Designing a minibinder against a Nostocaceae Mov34/MPN/PAD-1 family protein

A surface that mixes aromatic rings and prolines with charged and polar groups poses a chemical problem: a binder must cover the nonpolar patches without stranding polar atoms away from water or a hydrogen-bond partner. The target here, a Mov34/MPN/PAD-1 family protein from Nostocaceae, offers such a site across several helices and loops. Every structure and binding outcome described is a computational prediction, and nothing has been measured.

The target sequence is: MYNPPNLIYISSSVLHQIDQAIPIDNIEYGGALLGPEEETIIDSFILDKHARTDHNTYTPSPELYAEIRDAEFKGIIHSHPQGSSRLSNTDEYSMEECLRQNRHMSYLIAIIITKYDSWSQLQGHELLLSEEKKISCYIFYFYGNGVRSKTISVQESI

The starting binder, 64 residues in three helices, is: MSDEERFEELLRRLARVVERLKERRERGESDNLRLWMQIMYIIQSAKNEEDRERLIEAYDRLMS

A model of the two together, with the target as the first chain:
């Protein structure tokens, strides 16, 4: 696949699992997003139980990889306790390098969980998890000799 | 362990994992998720942002 998808689906059960497993507090939490290799759907989630935690940067633990199969790996999700729904420079470097070193993948999904304020308008790359939490979705893909990222539209799938 | 001893240990680990990654790339292997996770975990283990940036710079040099 030479063009990245324009839309991803996330199953309702995964949204529910993420909401229950990942709080918004002073610690970054994260995990792996999985789905069938040939579909643009995230239908499974694995919490990273061995994650190193800090306020602004999540890095997947090596132990997380032992729980996934490479063909099902779609990307990484983590929370931002300080409220920004955007990827940090460190997040972007990490995700770009992940794709660069895993050329069997056509793209990589990054999802940020943040607090939802009722004053905020959800954008097309965002979904509610609950009254207090939302996700914001990004896609990394190859473009020429490099890697680019952008927001990606997201829809819940039953 | 001193901060410099900690940094040097992280650098040694990084170099070993990068060597394995380069060997796999030379063999044409494209699935390196485990090694990438090890590399990023080492870099994240830096004591502060300055050392993290030093490890990223070292990684870039080792990979070039």
């Amino acid at each position: 696949m030479y063009n990245p998808p324009n839309l991803i689906y996330i199953s309702s059960s995964v949204l529910h699992q993420i909401d229950q497993a990942i709080p918004i507090d002073n610690i970054e939490y994260g995990g792996a997003l999985l789905g069938p290799e040939e579909e643009t759907i995230i239908d499974s989630f694995i919490l990273d139980k061995h994650a190193r935690t800090d306020h602004n940067t999540y890095t997947p633990s090596p132990e997380l990889y032992a729980e996934i199969r490479d063909a099902e790996f779609k990307g990484i999700i983590h929370s931002h306790p300080q409220g920004s729904s955007r990827l940090s420079n460190t997040d972007e470097y990490s995700m770009e390098e992940c794709l660069r070193q895993n050329r069997h993948m056509s793209y990589l999904i990054a999802i940020i969980i943040t607090k939802y304020d009722s004053w905020s308008q959800l954008q097309g790359h965002e979904l509610l998890l609950s009254e207090e939490k939302k996700i914001s979705c990004y896609i990394f893909y190859f473009y020429g000799n490099g890697v680019r990222s952008k927001t990606i539209s997201v829809q819940e799938s039953i | 362990m001193s901060d410099e001893e900690r940094f040097e240990e992280l650098l040694r680990r990084l170099a070993r994992v990068v060597e394995r990654l380069k060997e796999r790339r030379e063999r044409g292997e494209s699935d390196n998720l485990r090694l990438w996770m090890q590399i990023m975990y080492i870099i994240q283990s830096a004591k502060n942002e300055e050392d993290r940036e030093r490890l990223i710079e070292a990684y870039d040099r080792l990979m070039s």

The binder's second helix and the loop before it supply most of the contacts. Each variant is compared with the parent sequence, meaning the best design so far.

The first variant makes the substitution Gln44→Gly in the second helix, where the glutamine rests against target Thr59. Computed binding goes up, and Gly44 is carried forward. Glycine only grazes Thr59, so added contact does not explain the gain. Perhaps fitting a polar side chain here costs more than it returns.

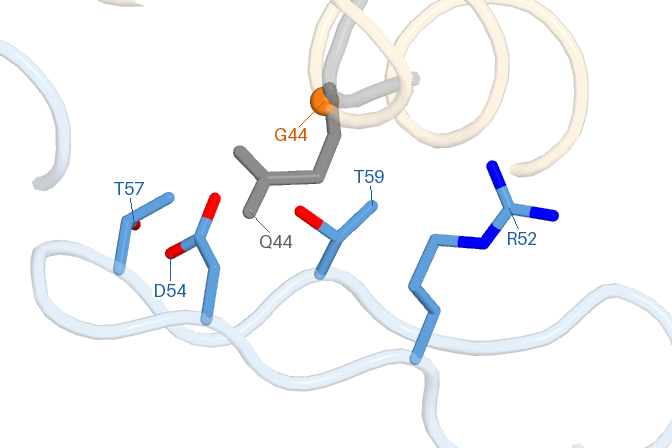
Gln44→Gly, with the old side chain in gray, the new residue in orange and target Arg52, Asp54, Thr57 and Thr59 in blue. Each close-up shows one of several predicted models, with close polar atoms joined by dashes; the text counts only contacts that most of the models share.

Trp36→Phe changes a second-helix residue that lies against target Pro60, Ser94, Met95, Glu97 and Cys98 and hydrogen-bonds to the Ser94 backbone. The variant ranks far lower, so tryptophan stays. Phenylalanine touches target Glu97, Cys98 and Gln101, and the binder's loop loses contacts with target Arg103 and His104. The smaller ring has no NH to donate and probably cannot span the space that the indole fills.

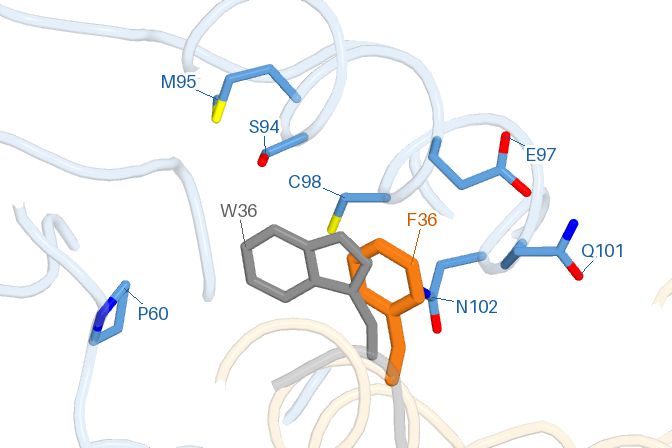
Trp36→Phe among target Pro60, Ser94, Met95, Glu97, Cys98 and Gln101.

Further along that helix, Tyr41→Leu replaces a side chain that hydrogen-bonds to target Arg52 and also meets Thr59, Ser61 and Pro62. This is predicted to impair binding and is dropped. Leucine keeps only Pro62, and binder Trp36 loses its hydrogen bond. Tyrosine's reach and hydroxyl seem to help seat the helix against this target loop.

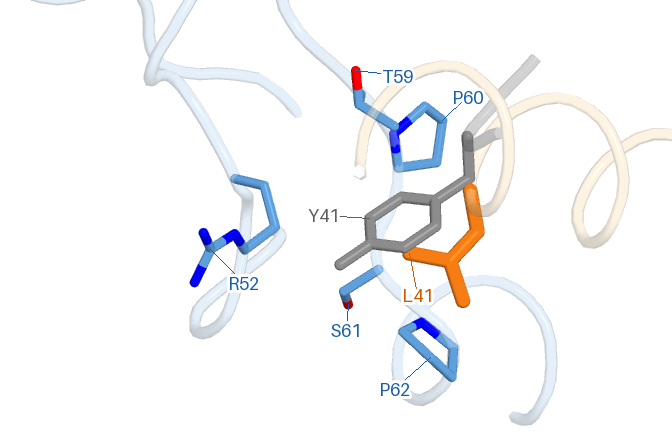
Tyr41→Leu beside target Arg52, Thr59, Ser61 and Pro62.

In the first helix, Arg6→Tyr removes a positive charge close to target Arg52. Computed binding is essentially unchanged, and the parent sequence stands. The tyrosine finds no lasting partner on the target. Any repulsion between the arginines is probably weak, perhaps because water screens it.

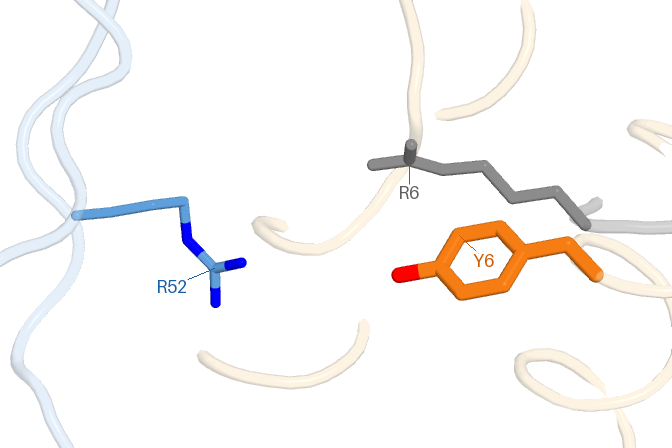
Arg6→Tyr with target Arg52.

Asp60→Gly removes a third-helix side chain that hydrogen-bonds to target Tyr93. The variant ranks about level with the parent sequence and is not kept. Glycine makes no persistent contact, which suggests that this hydrogen bond is worth little, as is common where water can take a partner's place.

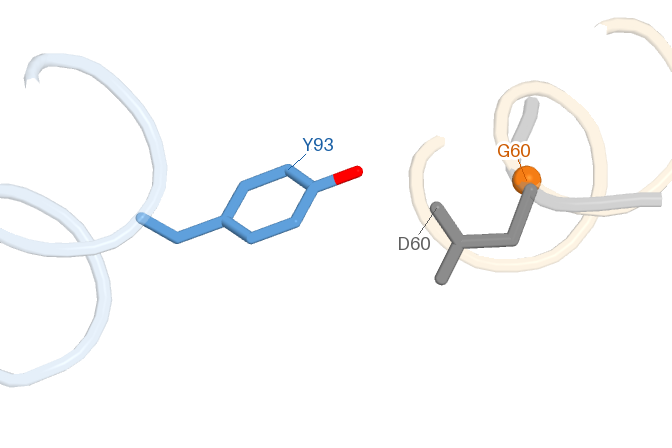
Asp60→Gly with target Tyr93.

The next variant combines Gly44→Gln, at the light contact with target Thr59, and Asp60→Tyr, at the hydrogen bond to target Tyr93. It is predicted to bind much worse and is discarded. Gln44 contacts Thr59 and forms a backbone hydrogen bond with target Arg52, while Tyr60 bonds to target Glu97 instead of Tyr93. Undoing the earlier gain probably contributes, but the bulky tyrosine's share cannot be separated.

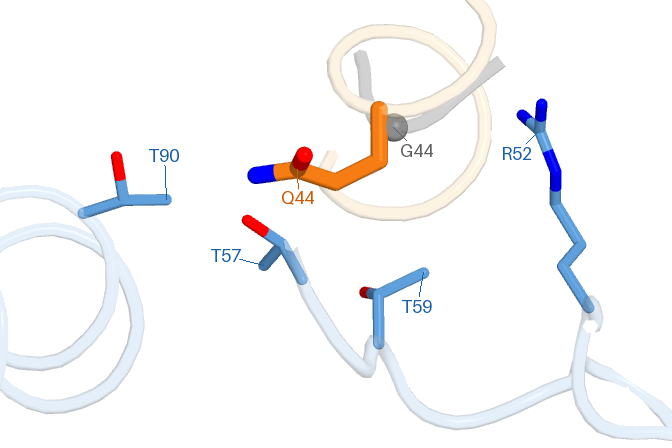
Gly44→Gln near target Arg52, Thr57, Thr59 and Thr90.

Arg34→Gln neutralizes a second-helix residue that leans on target Tyr65. The substitution is computed to be unfavorable, and arginine remains. Glutamine touches the same ring, so the contacts do not explain the loss.

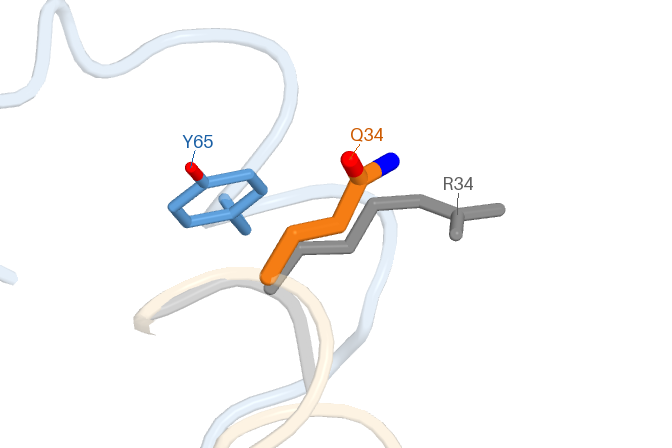
Arg34→Gln beside target Tyr65.

Gly44→Asn comes together with Ile56→Leu, changing the glycine near target Thr59 and a third-helix residue lying on target Tyr93. Computed binding goes down, and neither is kept. Asn44 gains hydrogen bonds with target Arg52 and Thr59, and Leu56 still meets Tyr93. However, binder Trp36 loses its hydrogen bond and its contact with target Met95, and binder Met40 leaves target Ser94. New polar contacts may not repay a disturbance at the center, though either substitution could be responsible.

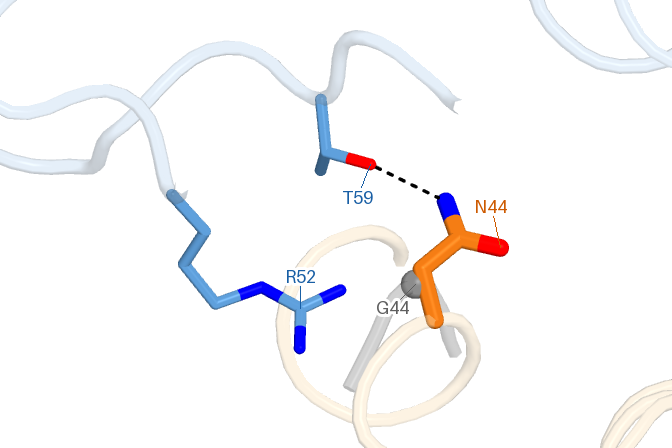
Gly44→Asn with target Arg52 and Thr59.

Leu33→Glu acts at the start of the second helix, where leucine nestles against target Tyr65, Phe73 and Asn102 and its backbone hydrogen-bonds to Asn102. The variant ranks far lower and is set aside. The prediction gives no reliable placement for the binder, so new contacts cannot be read. A likely cause is the cost of stripping water from a carboxylate to put it in an aromatic pocket.

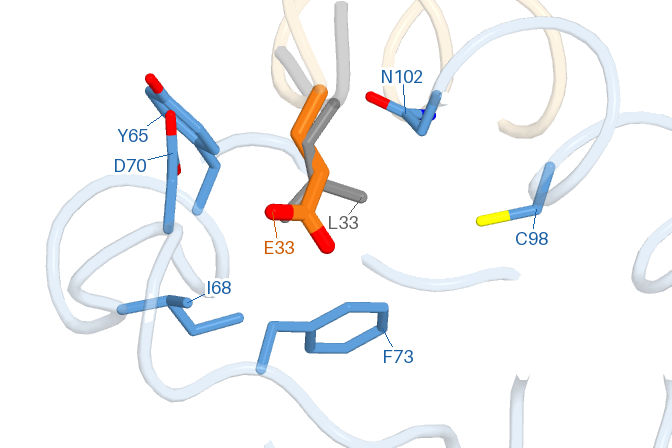
Leu33→Glu, laid onto the parent sequence's pose, among target Tyr65, Ile68, Asp70, Phe73 and Asn102.

Arg34→Glu reverses the charge of the side chain resting on target Tyr65. It is predicted to improve binding, and Glu34 joins Gly44 in the parent sequence. The partner is still Tyr65, so the contacts offer no explanation. One possibility is that glutamate stabilizes the binder itself, since negative charge often suits the first turn of a helix.

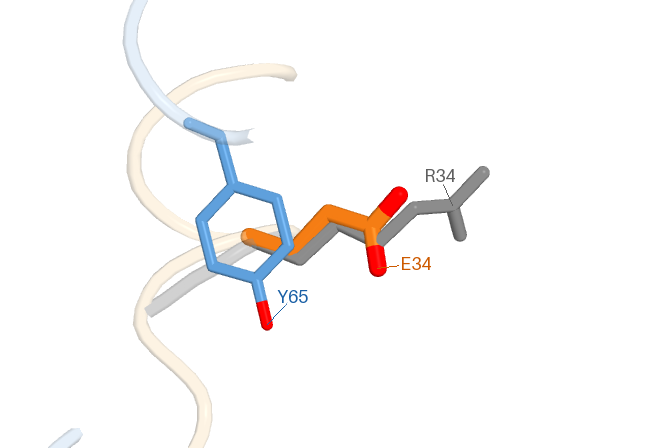
Arg34→Glu beside target Tyr65.

Leu21→Ile and Glu34→Ala together alter a first-helix contact with target Gln101 and the contact with target Tyr65. The pair is predicted to bind worse and is not retained. Ile21 only brushes Gln101, Ala34 still reaches Tyr65, and binder Ser30 loses its packing against target Arg103 and His104. A looser fit around the loop may matter, but neither substitution is tested alone.

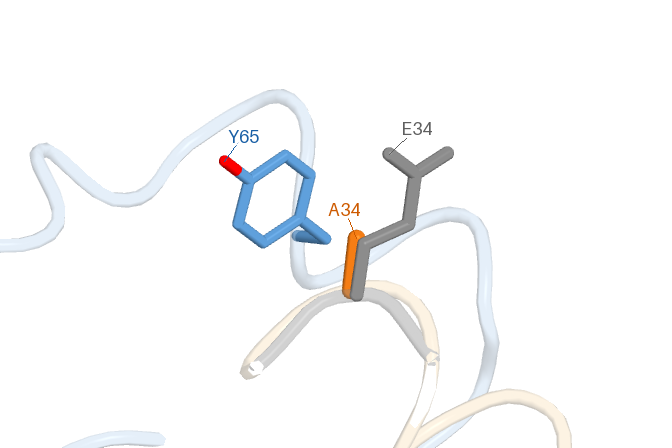
Glu34→Ala beside target Tyr65.

Arg25→Leu changes a first-helix residue that scarcely reaches target Gln101. Computed binding holds steady, and arginine is retained. Leucine is just as marginal a contact, so this position probably lies too far out for the difference to count.

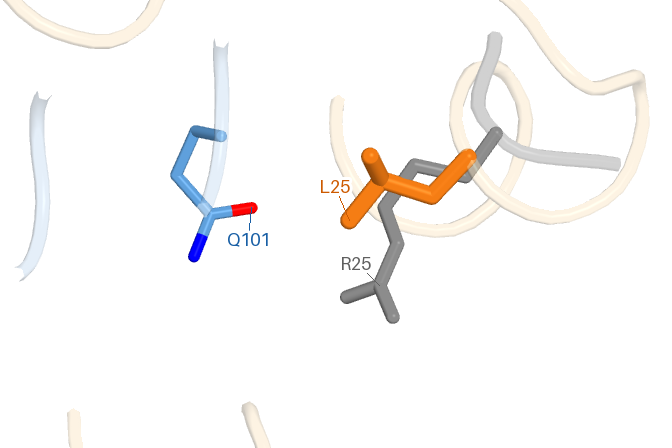
Arg25→Leu near target Gln101.

Leu33→Phe enlarges the side chain that, in the current parent sequence, sits against target Tyr65, Ile68 and Phe73. This is computed to be strongly unfavorable, and leucine stays. The ring keeps Ile68 and Phe73 and adds target Asp70, Asn102 and Met105, but leaves Tyr65. Binder Trp36 meanwhile loses target Pro60, Met95 and its hydrogen bond to Ser94. The extra bulk appears to shift the helix at the tryptophan's expense.

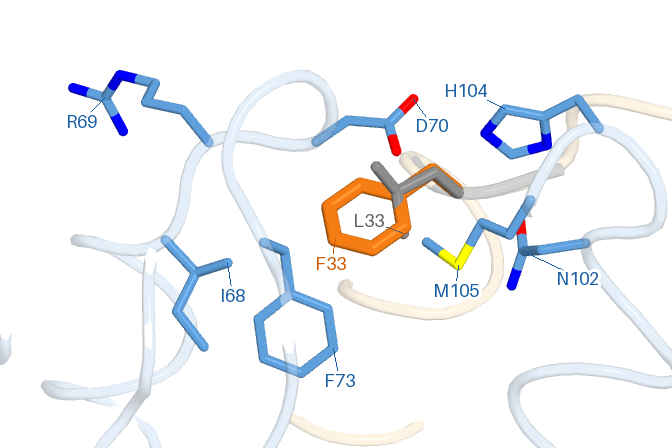
Leu33→Phe, with the old binder laid onto the new pose, among target Ile68, Asp70, Phe73, Asn102 and Met105.

In the third helix, Asp60→Glu lengthens the hydrogen-bond partner of target Tyr93, while Met63→Leu replaces a faint contact with target Gln101. The variant ranks higher, and both substitutions enter the parent sequence. Glu60 keeps the hydrogen bond, and Leu63 skims target Glu97 and Gln101. Binder Met40 gains Glu97, while binder Met37 loses target Pro60. Glutamate's longer reach and greater helix preference could help, but the credit belongs to the pair.

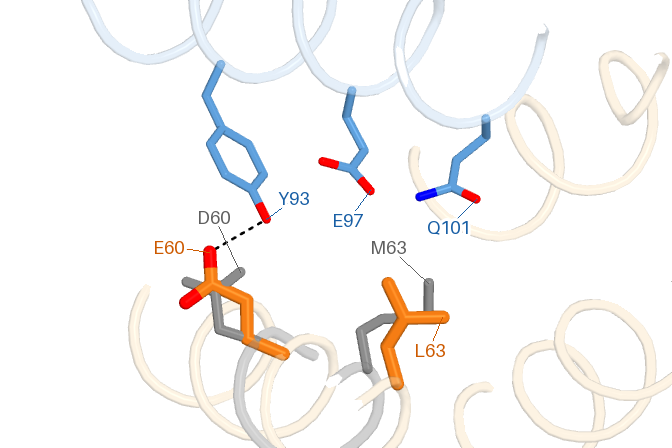
Asp60→Glu and Met63→Leu with target Tyr93, Glu97 and Gln101.

Met37→Asp replaces a flexible second-helix side chain that covers target Leu64 and Tyr65. Computed binding goes down sharply, so methionine remains. No dependable arrangement of the complex emerges. A short, charged side chain probably cannot cover this nonpolar patch, and aspartate also tends to weaken a helix from within.

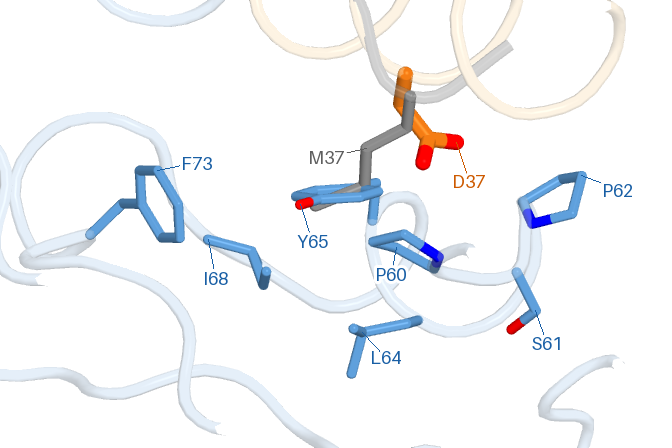
Met37→Asp near target Pro60, Pro62, Leu64 and Tyr65.

Asp31→Asn changes a loop residue touching target His104, and Glu34→Lys accompanies it at target Tyr65. The variant is predicted to bind about as well as the parent sequence, which stands. Asn31 keeps His104 and hydrogen-bonds to target Asp70, while Lys34 stays on Tyr65. The two effects might cancel, but the result cautions against assuming that position 34 requires a negative charge.

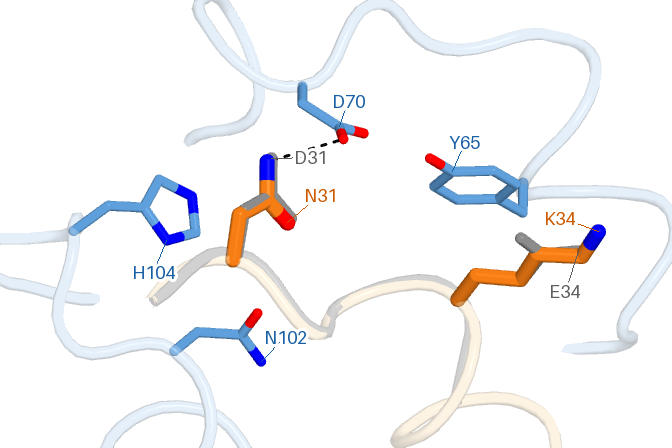
Asp31→Asn and Glu34→Lys with target Tyr65, Asp70, Asn102 and His104.

Leu33→Ile reshapes the contact with target Tyr65 and Phe73, while Glu34→Asp shortens its neighbor on Tyr65. The combination is computed to be roughly neutral and is not adopted. Both residues keep those partners, and Ile33 also lies against target Asn102 and His104. The pocket seems to accept different branching if the side chain stays aliphatic and about leucine's size.

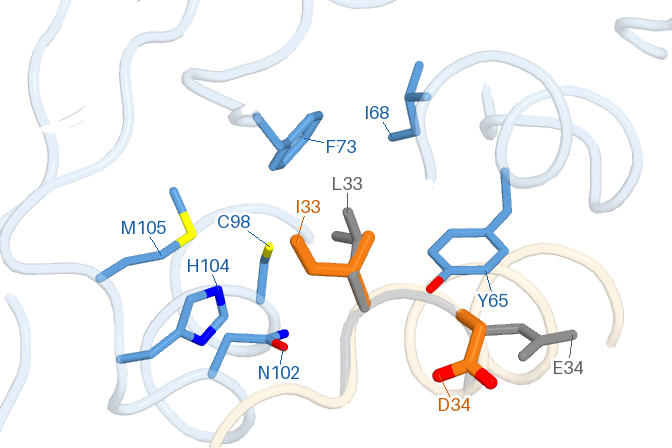
Leu33→Ile and Glu34→Asp among target Tyr65, Phe73, Asn102 and His104.

Leu33→Pro is paired with Met40→Ile. The leucine touches target Tyr65 and Phe73 and bonds through its backbone to target Asn102, while the methionine lies on target Ser94 and Glu97. The variant is predicted to bind far worse and is rejected. Its position on the target is uncertain. Proline has no backbone NH and may break the link to Asn102, although the branched isoleucine could also contribute.

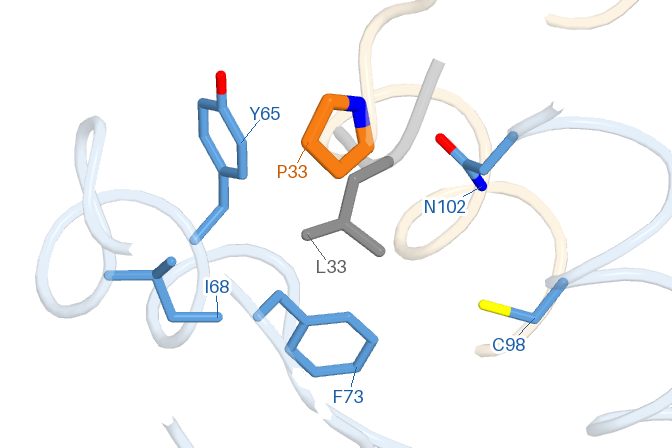
Leu33→Pro, laid onto the parent sequence's pose, among target Tyr65, Ile68, Phe73, Cys98 and Asn102.

The best design overall carries Arg34→Glu, Gln44→Gly, Asp60→Glu and Met63→Leu. It ranks far higher than the starting binder, and its interface is predicted with confidence.

Its sequence is: MSDEERFEELLRRLARVVERLKERRERGESDNLELWMQIMYIIGSAKNEEDRERLIEAYERLLS

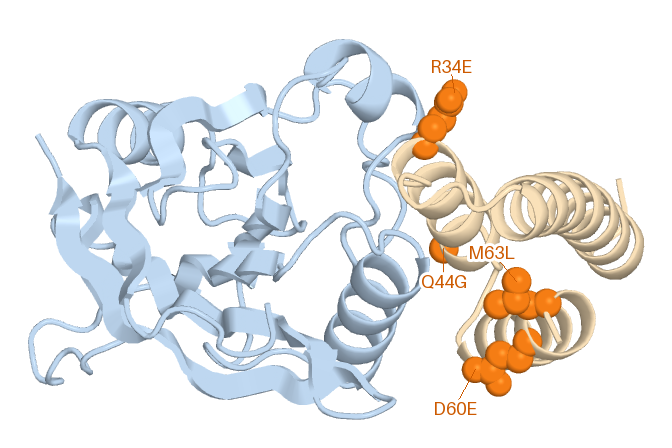
The final complex, with the target in pale blue, the binder in pale orange and side chains that differ from the start as orange spheres.

Against this target, the predictions favor a closely fitted, largely nonpolar face on the binder's second helix. Position 33 suits leucine, or apparently isoleucine, against target Tyr65 and Phe73. Position 36 favors tryptophan, which spans target Pro60, Met95 and Cys98 while bonding to the Ser94 backbone. Methionine at 37 covers target Leu64 and Tyr65, and tyrosine at 41 links target Arg52 and Pro62. The preceding binder loop adds hydrogen bonds from Ser30 and Asn32 to target residues 101 to 104, while binder Ile56 and Tyr59 meet target Tyr93 and Glu97.

The predicted gains come from around that core: glycine at 44, glutamate at 34 without any simple charge rule, and glutamate at 60 together with leucine at 63. The predictions disfavor a carboxylate at 33 or 37, an aromatic ring or probably proline at 33, and smaller replacements for the rings at 36 and 41. They also argue against collecting extra contacts elsewhere when these come with a poorer seat for binder Trp36.